A minibinder against a Rhodothermus thioredoxin-like protein

The surface that the binder covered on its target, a thiol-disulfide isomerase or thioredoxin from Rhodothermus, consisted of a short stretch of helix and several neighbouring loops. It presented exposed aromatic rings, prolines and cysteines, along with several arginines. The binder was a 63-residue protein of strands and helices. All structures and binding outcomes described here came from computation, and none was measured.

Target sequence: MKYAIVTGLLLLTWPAQAQLPLADRPMPSVDGRQVTLAQLRGAHGLVLIFWSNRCPWVDRYEARVQELARTYEARGITFVLVNANDPNSSPRESLAASQQRAQQRDYAMPYLIDEGAALARALGASRMPEAFVFDAQGRLVYRGAIDDSPGDAANAQQVYLRTALEALLQGTLPETTRTGAFGCLIRFPQDGR

Starting binder sequence: GRRRRERLRYRAASGEVYDVTFERLDDGRVRLRFEPDFDMTVDEEAARYLDPPLRRAFRRLVR

Co-folded model of the target and the binder:
Amino acid sequence: MKYAIVTGLLLLTWPAQAQLPLADRPMPSVDGRQVTLAQLRGAHGLVLIFWSNRCPWVDRYEARVQELARTYEARGITFVLVNANDPNSSPRESLAASQQRAQQRDYAMPYLIDEGAALARALGASRMPEAFVFDAQGRLVYRGAIDDSPGDAANAQQVYLRTALEALLQGTLPETTRTGAFGCLIRFPQDGR
Amino acid sequence: GRRRRERLRYRAASGEVYDVTFERLDDGRVRLRFEPDFDMTVDEEAARYLDPPLRRAFRRLVR
């Protein structure tokens, strides 16, 4: 008598998640090159953080973001800063101004210009800083605040972005996949003003 | 309307100085304008994240 043991394939599927938009679109980098998000994506994922050269809340988060970037770059997750602000209404948000800030602040990660705010619009981004975490397949696994203490890192009790990155490295979703970001509004291009 | 406005000179942690205007909106949120660069909208819950000078100005507006 023969047993036929059928081993069922247990497929672990994630809920449907947004894909990284515009991944093959060239974007100006502060280093003078044109790069794509697909080229920059790390072996384990990609973090986009909407950014500003002038927003006080970006200033408050800058050191924390740089520390996270240095920590997780070594673990195969690329951080990318994205300036989506209209330089016509905010000249200090231009490519040249962004390059100057990256040099002055010794940014450890790429800083890209989202011309026309196309990436911000596709993601529904509205605030700075606002983080978007994508896995190695380009699926969105977290969006929102960096942590729950914009004003002072020492008071952070929920480190949303770090928690999402640890879950990503474990191949799981974080318990919190979306939070409200606190900060300045993106200066979208104005048509018809 | 019964809109109220506040204005202050705000020194950020970076050392940058902004002229900030506050405007109470019809829905109870407050718009902060950091001239000329940016604005933000803040409700009473999110106001706890503001630096103390900004939070004090916010509270004078909403009481």

In the starting model, the binder's fourth strand ran along the target loop from Phe182 to Arg187. Its first two strands lay against the target's Arg54 and Pro56, and its helices met Trp57, Pro150 and Phe182. Each variant was made from the best design so far, the incumbent, and compared with it.

Predicted affinity for the target fell after Asp51→Glu. This binder loop residue formed a salt bridge with the target's Arg60 both before and after the edit, so the contacts did not explain the decline. The longer, more flexible glutamate may have cost more to hold in place. Asp51 was kept.

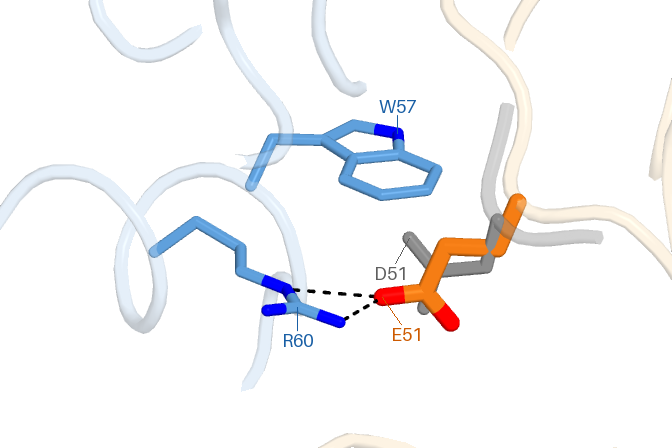
Asp51→Glu near the target's Trp57 and Arg60, with the old side chain in gray, the new one in orange and target residues in blue. Dashes in these pictures mark polar contacts in a single prediction; the text follows the consensus of the predictions, so the two can differ.

For Leu50→Tyr, computed binding was much weaker than the incumbent's. Leucine, in the same binder loop, had rested against the target's Phe182, whereas the tyrosine variant could not be placed reliably on the target. A larger, rigid ring with a polar tip may not have fitted the space, and leucine stayed.

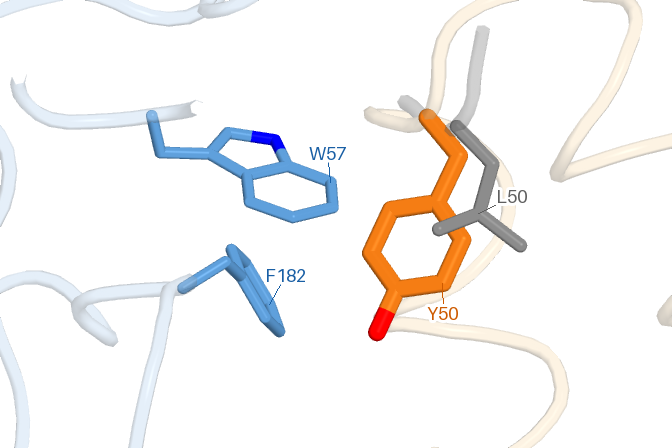
Leu50→Tyr with the target's Trp57 and Phe182.

With Ala13→Glu, the modelled complex seemed more tightly bound. Alanine, in a loop after the binder's first strand, had only grazed the target's Arg60, while glutamate had the reach and charge to form a salt bridge with it. That pairing apparently outweighed losses elsewhere: the binder's Tyr18 gave up its contacts with Pro56 and the Arg54 backbone, and its Asp37 lost a backbone hydrogen bond to Arg187. This variant became the incumbent.

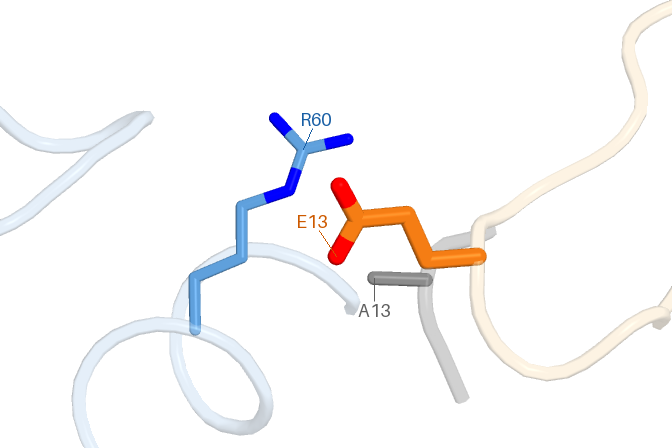
Ala13→Glu with the target's Arg60.

Affinity after Phe34→Leu was predicted to drop sharply. The phenylalanine, on the binder's third strand, had lain against the target's Trp57, and with leucine no dependable bound arrangement emerged. Leucine is also hydrophobic, so the ring's reach and flat face probably mattered. The edit was discarded.

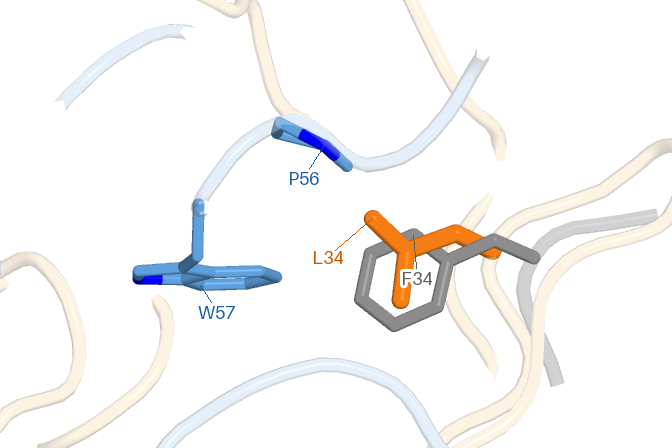
Phe34→Leu with the target's Pro56 and Trp57.

The prediction for Met40→Leu was a large weakening relative to the incumbent. From the binder's fourth strand, methionine had touched the target's Trp57, Phe182 and Gly183. Leucine kept the aromatic partners but lost the glycine, suggesting that a slender, unbranched chain could settle closer to the target backbone. Hydrogen bonds gained elsewhere, from the binder's Tyr18, Asp37 and Tyr49, did not compensate, and methionine was retained.

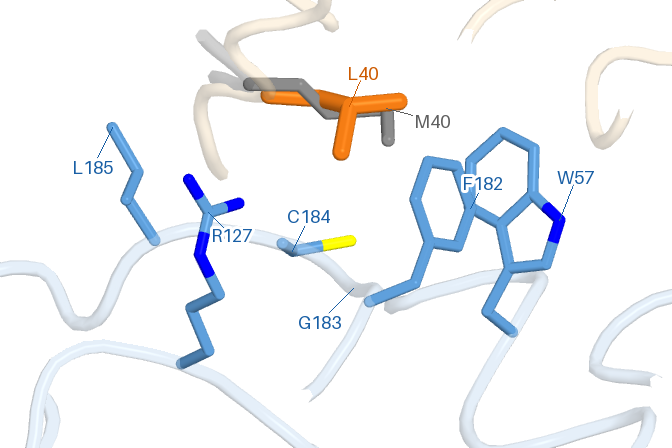
Met40→Leu with the target's Trp57, Arg127 and Phe182 through Leu185.

With Leu50→Met, the predicted complex seemed more loosely bound. Both loop side chains contacted the target's Phe182, leaving no obvious cause. Taken with the tyrosine result, this suggested that the site preferred leucine's compact, branched shape to either a ring or a flexible chain. The incumbent stood.

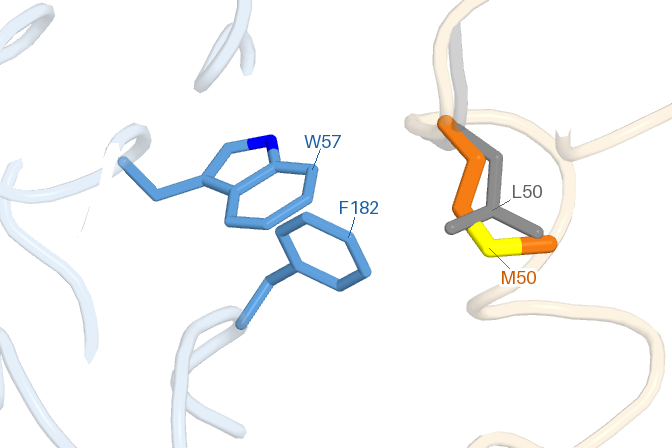
Leu50→Met with the target's Trp57 and Phe182.

Computed affinity after Asp39→Pro was greatly reduced. This residue of the binder's fourth strand had made a backbone-to-backbone hydrogen bond with the target's Leu185 and a salt bridge with Arg187. The proline variant had no trustworthy pose. Proline lacks both an amide hydrogen and a charge, and it distorts strands, so it could have undone either interaction. It was not adopted.

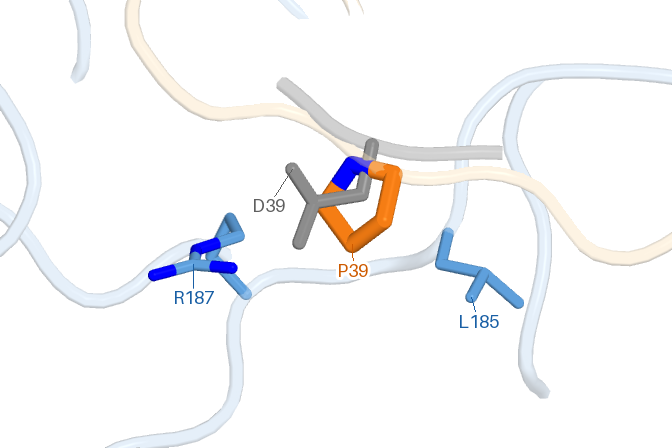
Asp39→Pro with the target's Leu185 and Arg187.

For Tyr49→Ile, modelled binding was far weaker than the incumbent's. Isoleucine, in the binder's first helix, still touched the target's Pro150 and Phe182, as tyrosine had, and the binder's Tyr18 even regained its contacts with Pro56 and the Arg54 backbone. The contacts alone therefore did not account for the loss. A flat ring may have matched those cyclic side chains better than a branched aliphatic group. Tyrosine remained.

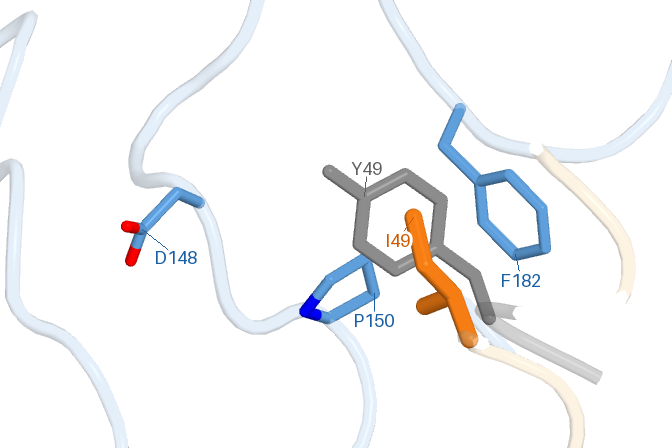
Tyr49→Ile with the target's Asp148, Pro150 and Phe182.

With Phe38→Ile, the computed complex seemed more tightly bound. Phenylalanine, on the binder's fourth strand, had touched the target's Arg54, Cys55, Pro56 and Cys184, and isoleucine kept only Arg54 and Cys184. Meanwhile the binder's Tyr18 recovered its packing on Pro56 and its hydrogen bond to the Arg54 backbone. The smaller side chain, of a type that favours strands, may have made room for this. The gain came although the binder's Pro36 lost a backbone hydrogen bond to the target's Arg187 and its Arg33 moved close to that like charge. Ile38 was carried forward.

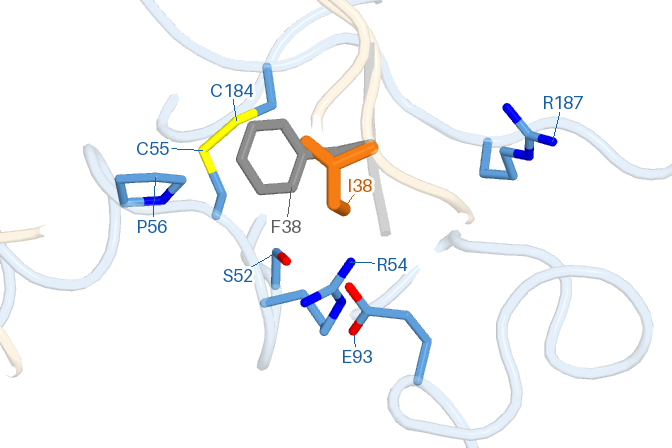
Phe38→Ile with nearby target residues, including Arg54, Cys55, Pro56 and Cys184.

Predicted affinity after Tyr49→His was about the same. Histidine preserved the helix's contacts with the target's Pro150 and Phe182, while elsewhere the binder's Glu16 came near the similarly charged Asp59 of the target. Since histidine was tolerated and isoleucine was not, a planar ring seemed to be what this position needed. With no clear gain, the incumbent kept tyrosine.

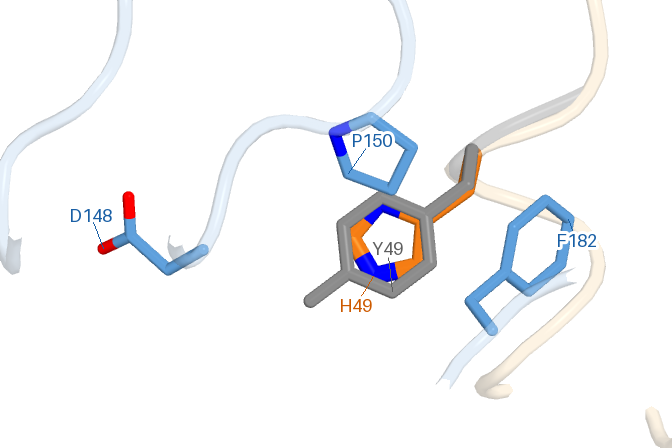
Tyr49→His with the target's Asp148, Pro150 and Phe182.

For Asp37→Glu together with Tyr49→His, the prediction was much weakened binding. On the binder's fourth strand, glutamate maintained aspartate's salt bridge to the target's Arg54 and its contact with Ser90, and added a backbone hydrogen bond to Arg187. His49 again met Pro150 and Phe182. Elsewhere, the binder's Phe34 left Pro56 and its Arg29 approached the target's Arg127, a like charge. Because histidine alone had been neutral, the likelier cause was glutamate, whose extra length may have shifted the binder. Neither edit was kept.

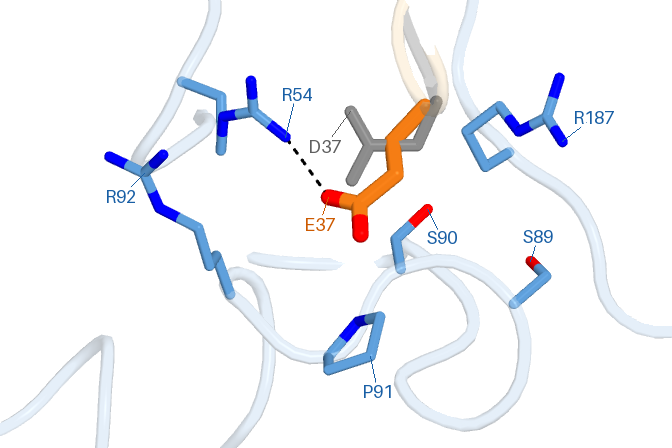
Asp37→Glu with nearby target residues, including Arg54, Ser90 and Arg187.

With Tyr10→Trp and Tyr18→Phe, the modelled complex seemed more tightly bound. These residues, on the binder's first and second strands, both continued to lie against the target's Pro56, although Phe18 gave up tyrosine's packing on Arg54 and hydrogen bond to its backbone. The binder's Asp37 gained a hydrogen bond to Ser90 and contact with Arg187, while its Phe34 lost touch with Pro56 and its Leu50 with Trp57. Broader, less polar rings may have covered the proline better, but the contributions could not be separated. Both edits entered the incumbent.

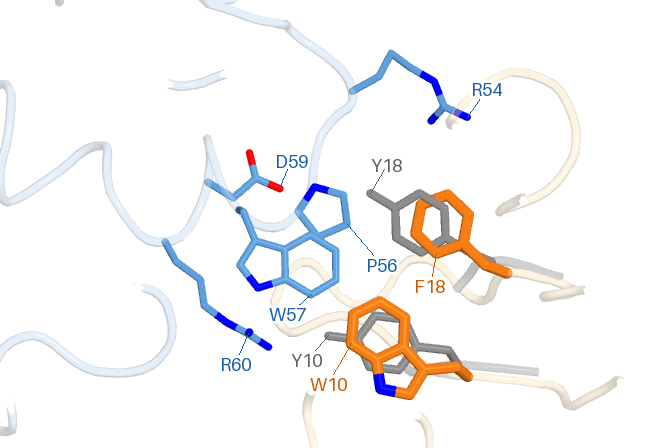
Tyr10→Trp and Tyr18→Phe with the target's Arg54, Pro56, Trp57, Asp59 and Arg60.

Affinity after Ala12→Tyr and Phe34→Arg was computed to be far lower, and the binder adopted a different pose. Alanine, on its first strand, had sat against the target's Pro56, but tyrosine lay against Arg127 and Phe182. Arginine replaced the ring that had met Trp57 and found no stable partner. Either added bulk beside the proline or a charge at a hydrophobic contact could have displaced the binder. Both edits were dropped.

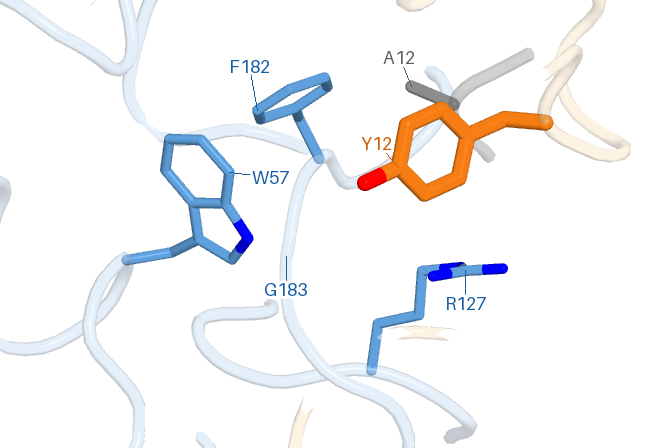
Ala12→Tyr, with the old binder laid onto the new pose, near the target's Trp57, Arg127, Phe182 and Gly183.

For Asp37→Glu with Leu50→Ser, predicted binding fell far below the incumbent's, and no reliable pose was found. Aspartate had engaged the target's Arg54, Ser90 and Arg187, and leucine had covered Phe182. Lengthening the acid may have upset that polar network, and a small, polar serine would offer the ring little. The loss could not be assigned to either edit, and the incumbent was unchanged.

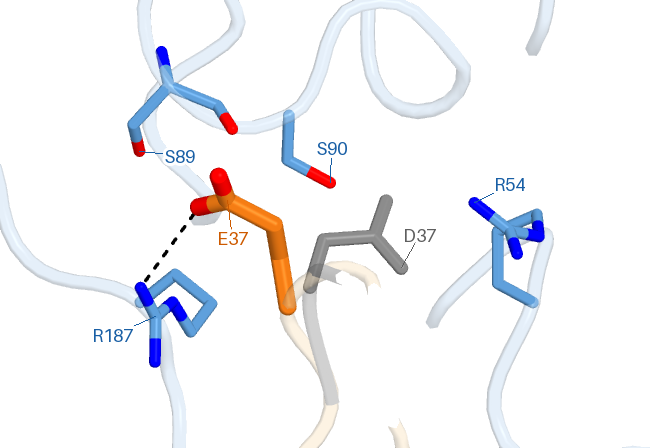
Asp37→Glu with the target's Arg54, Ser89, Ser90 and Arg187.

With Asp37→Gln and Asp39→Val, the modelled complex seemed much more loosely bound. These fourth-strand edits removed the salt bridges to the target's Arg54 and Arg187. Glutamine only touched Ser90, while valine preserved the backbone hydrogen bond with Leu185. The binder's Ala12 also lost contact with Pro56, and its Thr41 lost a hydrogen bond to Arg127. Backbone pairing evidently did not suffice without the acids, though neither edit was isolated. The variant was set aside.

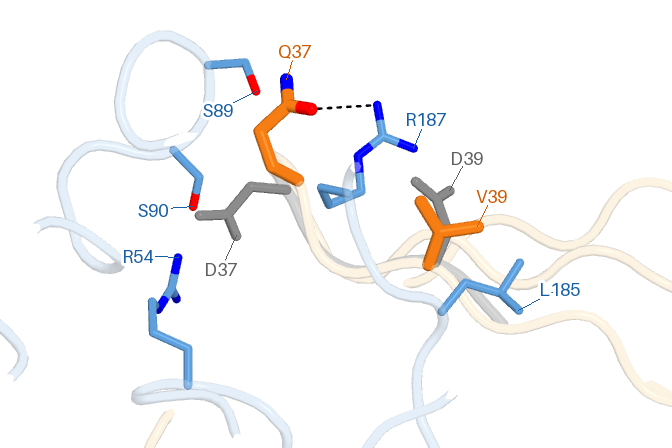
Asp37→Gln and Asp39→Val with the target's Arg54, Ser89, Ser90, Leu185 and Arg187.

The best design overall carried Tyr10→Trp, Ala13→Glu, Tyr18→Phe and Phe38→Ile. It was predicted to bind far better than the starting design, with a confidently modelled interface.

Final binder sequence: GRRRRERLRWRAESGEVFDVTFERLDDGRVRLRFEPDIDMTVDEEAARYLDPPLRRAFRRLVR

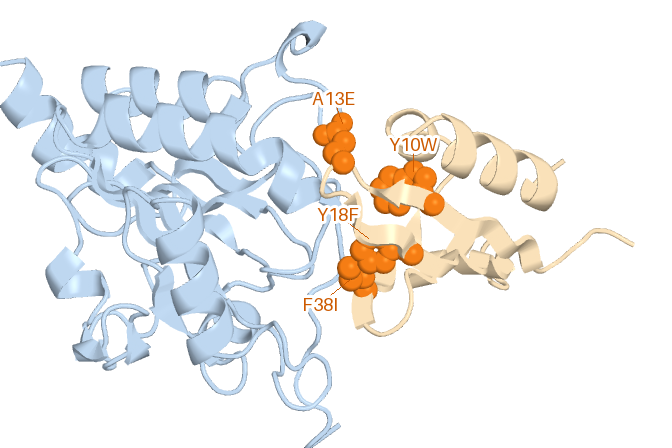
The final complex, with the target in pale blue, the binder in pale orange and side chains differing from the start as orange spheres.

The predictions favoured a binder that answered the target's arginines with acids: Glu13 and Asp51 for Arg60, Glu16 and Asp37 for Arg54, and Asp39 for Arg187. The shorter aspartate was preferred at position 51 and probably at 37. The binder's fourth strand also supplied backbone pairing with Leu185 and hydrogen bonds from Thr41 to Arg127.

At the hydrophobic contacts, the predictions favoured particular shapes. The binder's Trp10, Phe18 and small Ala12 covered the target's Pro56, and Ile38 suited the space by Cys184. The target's Trp57 and Phe182 were best served by an aromatic ring at binder position 34, unbranched methionine at 40, a planar ring at 49 and leucine at 50. The changes to avoid, on these predictions, were proline at 39, neutralising both fourth-strand acids, and replacing the rings at 34 or 49 with aliphatic side chains.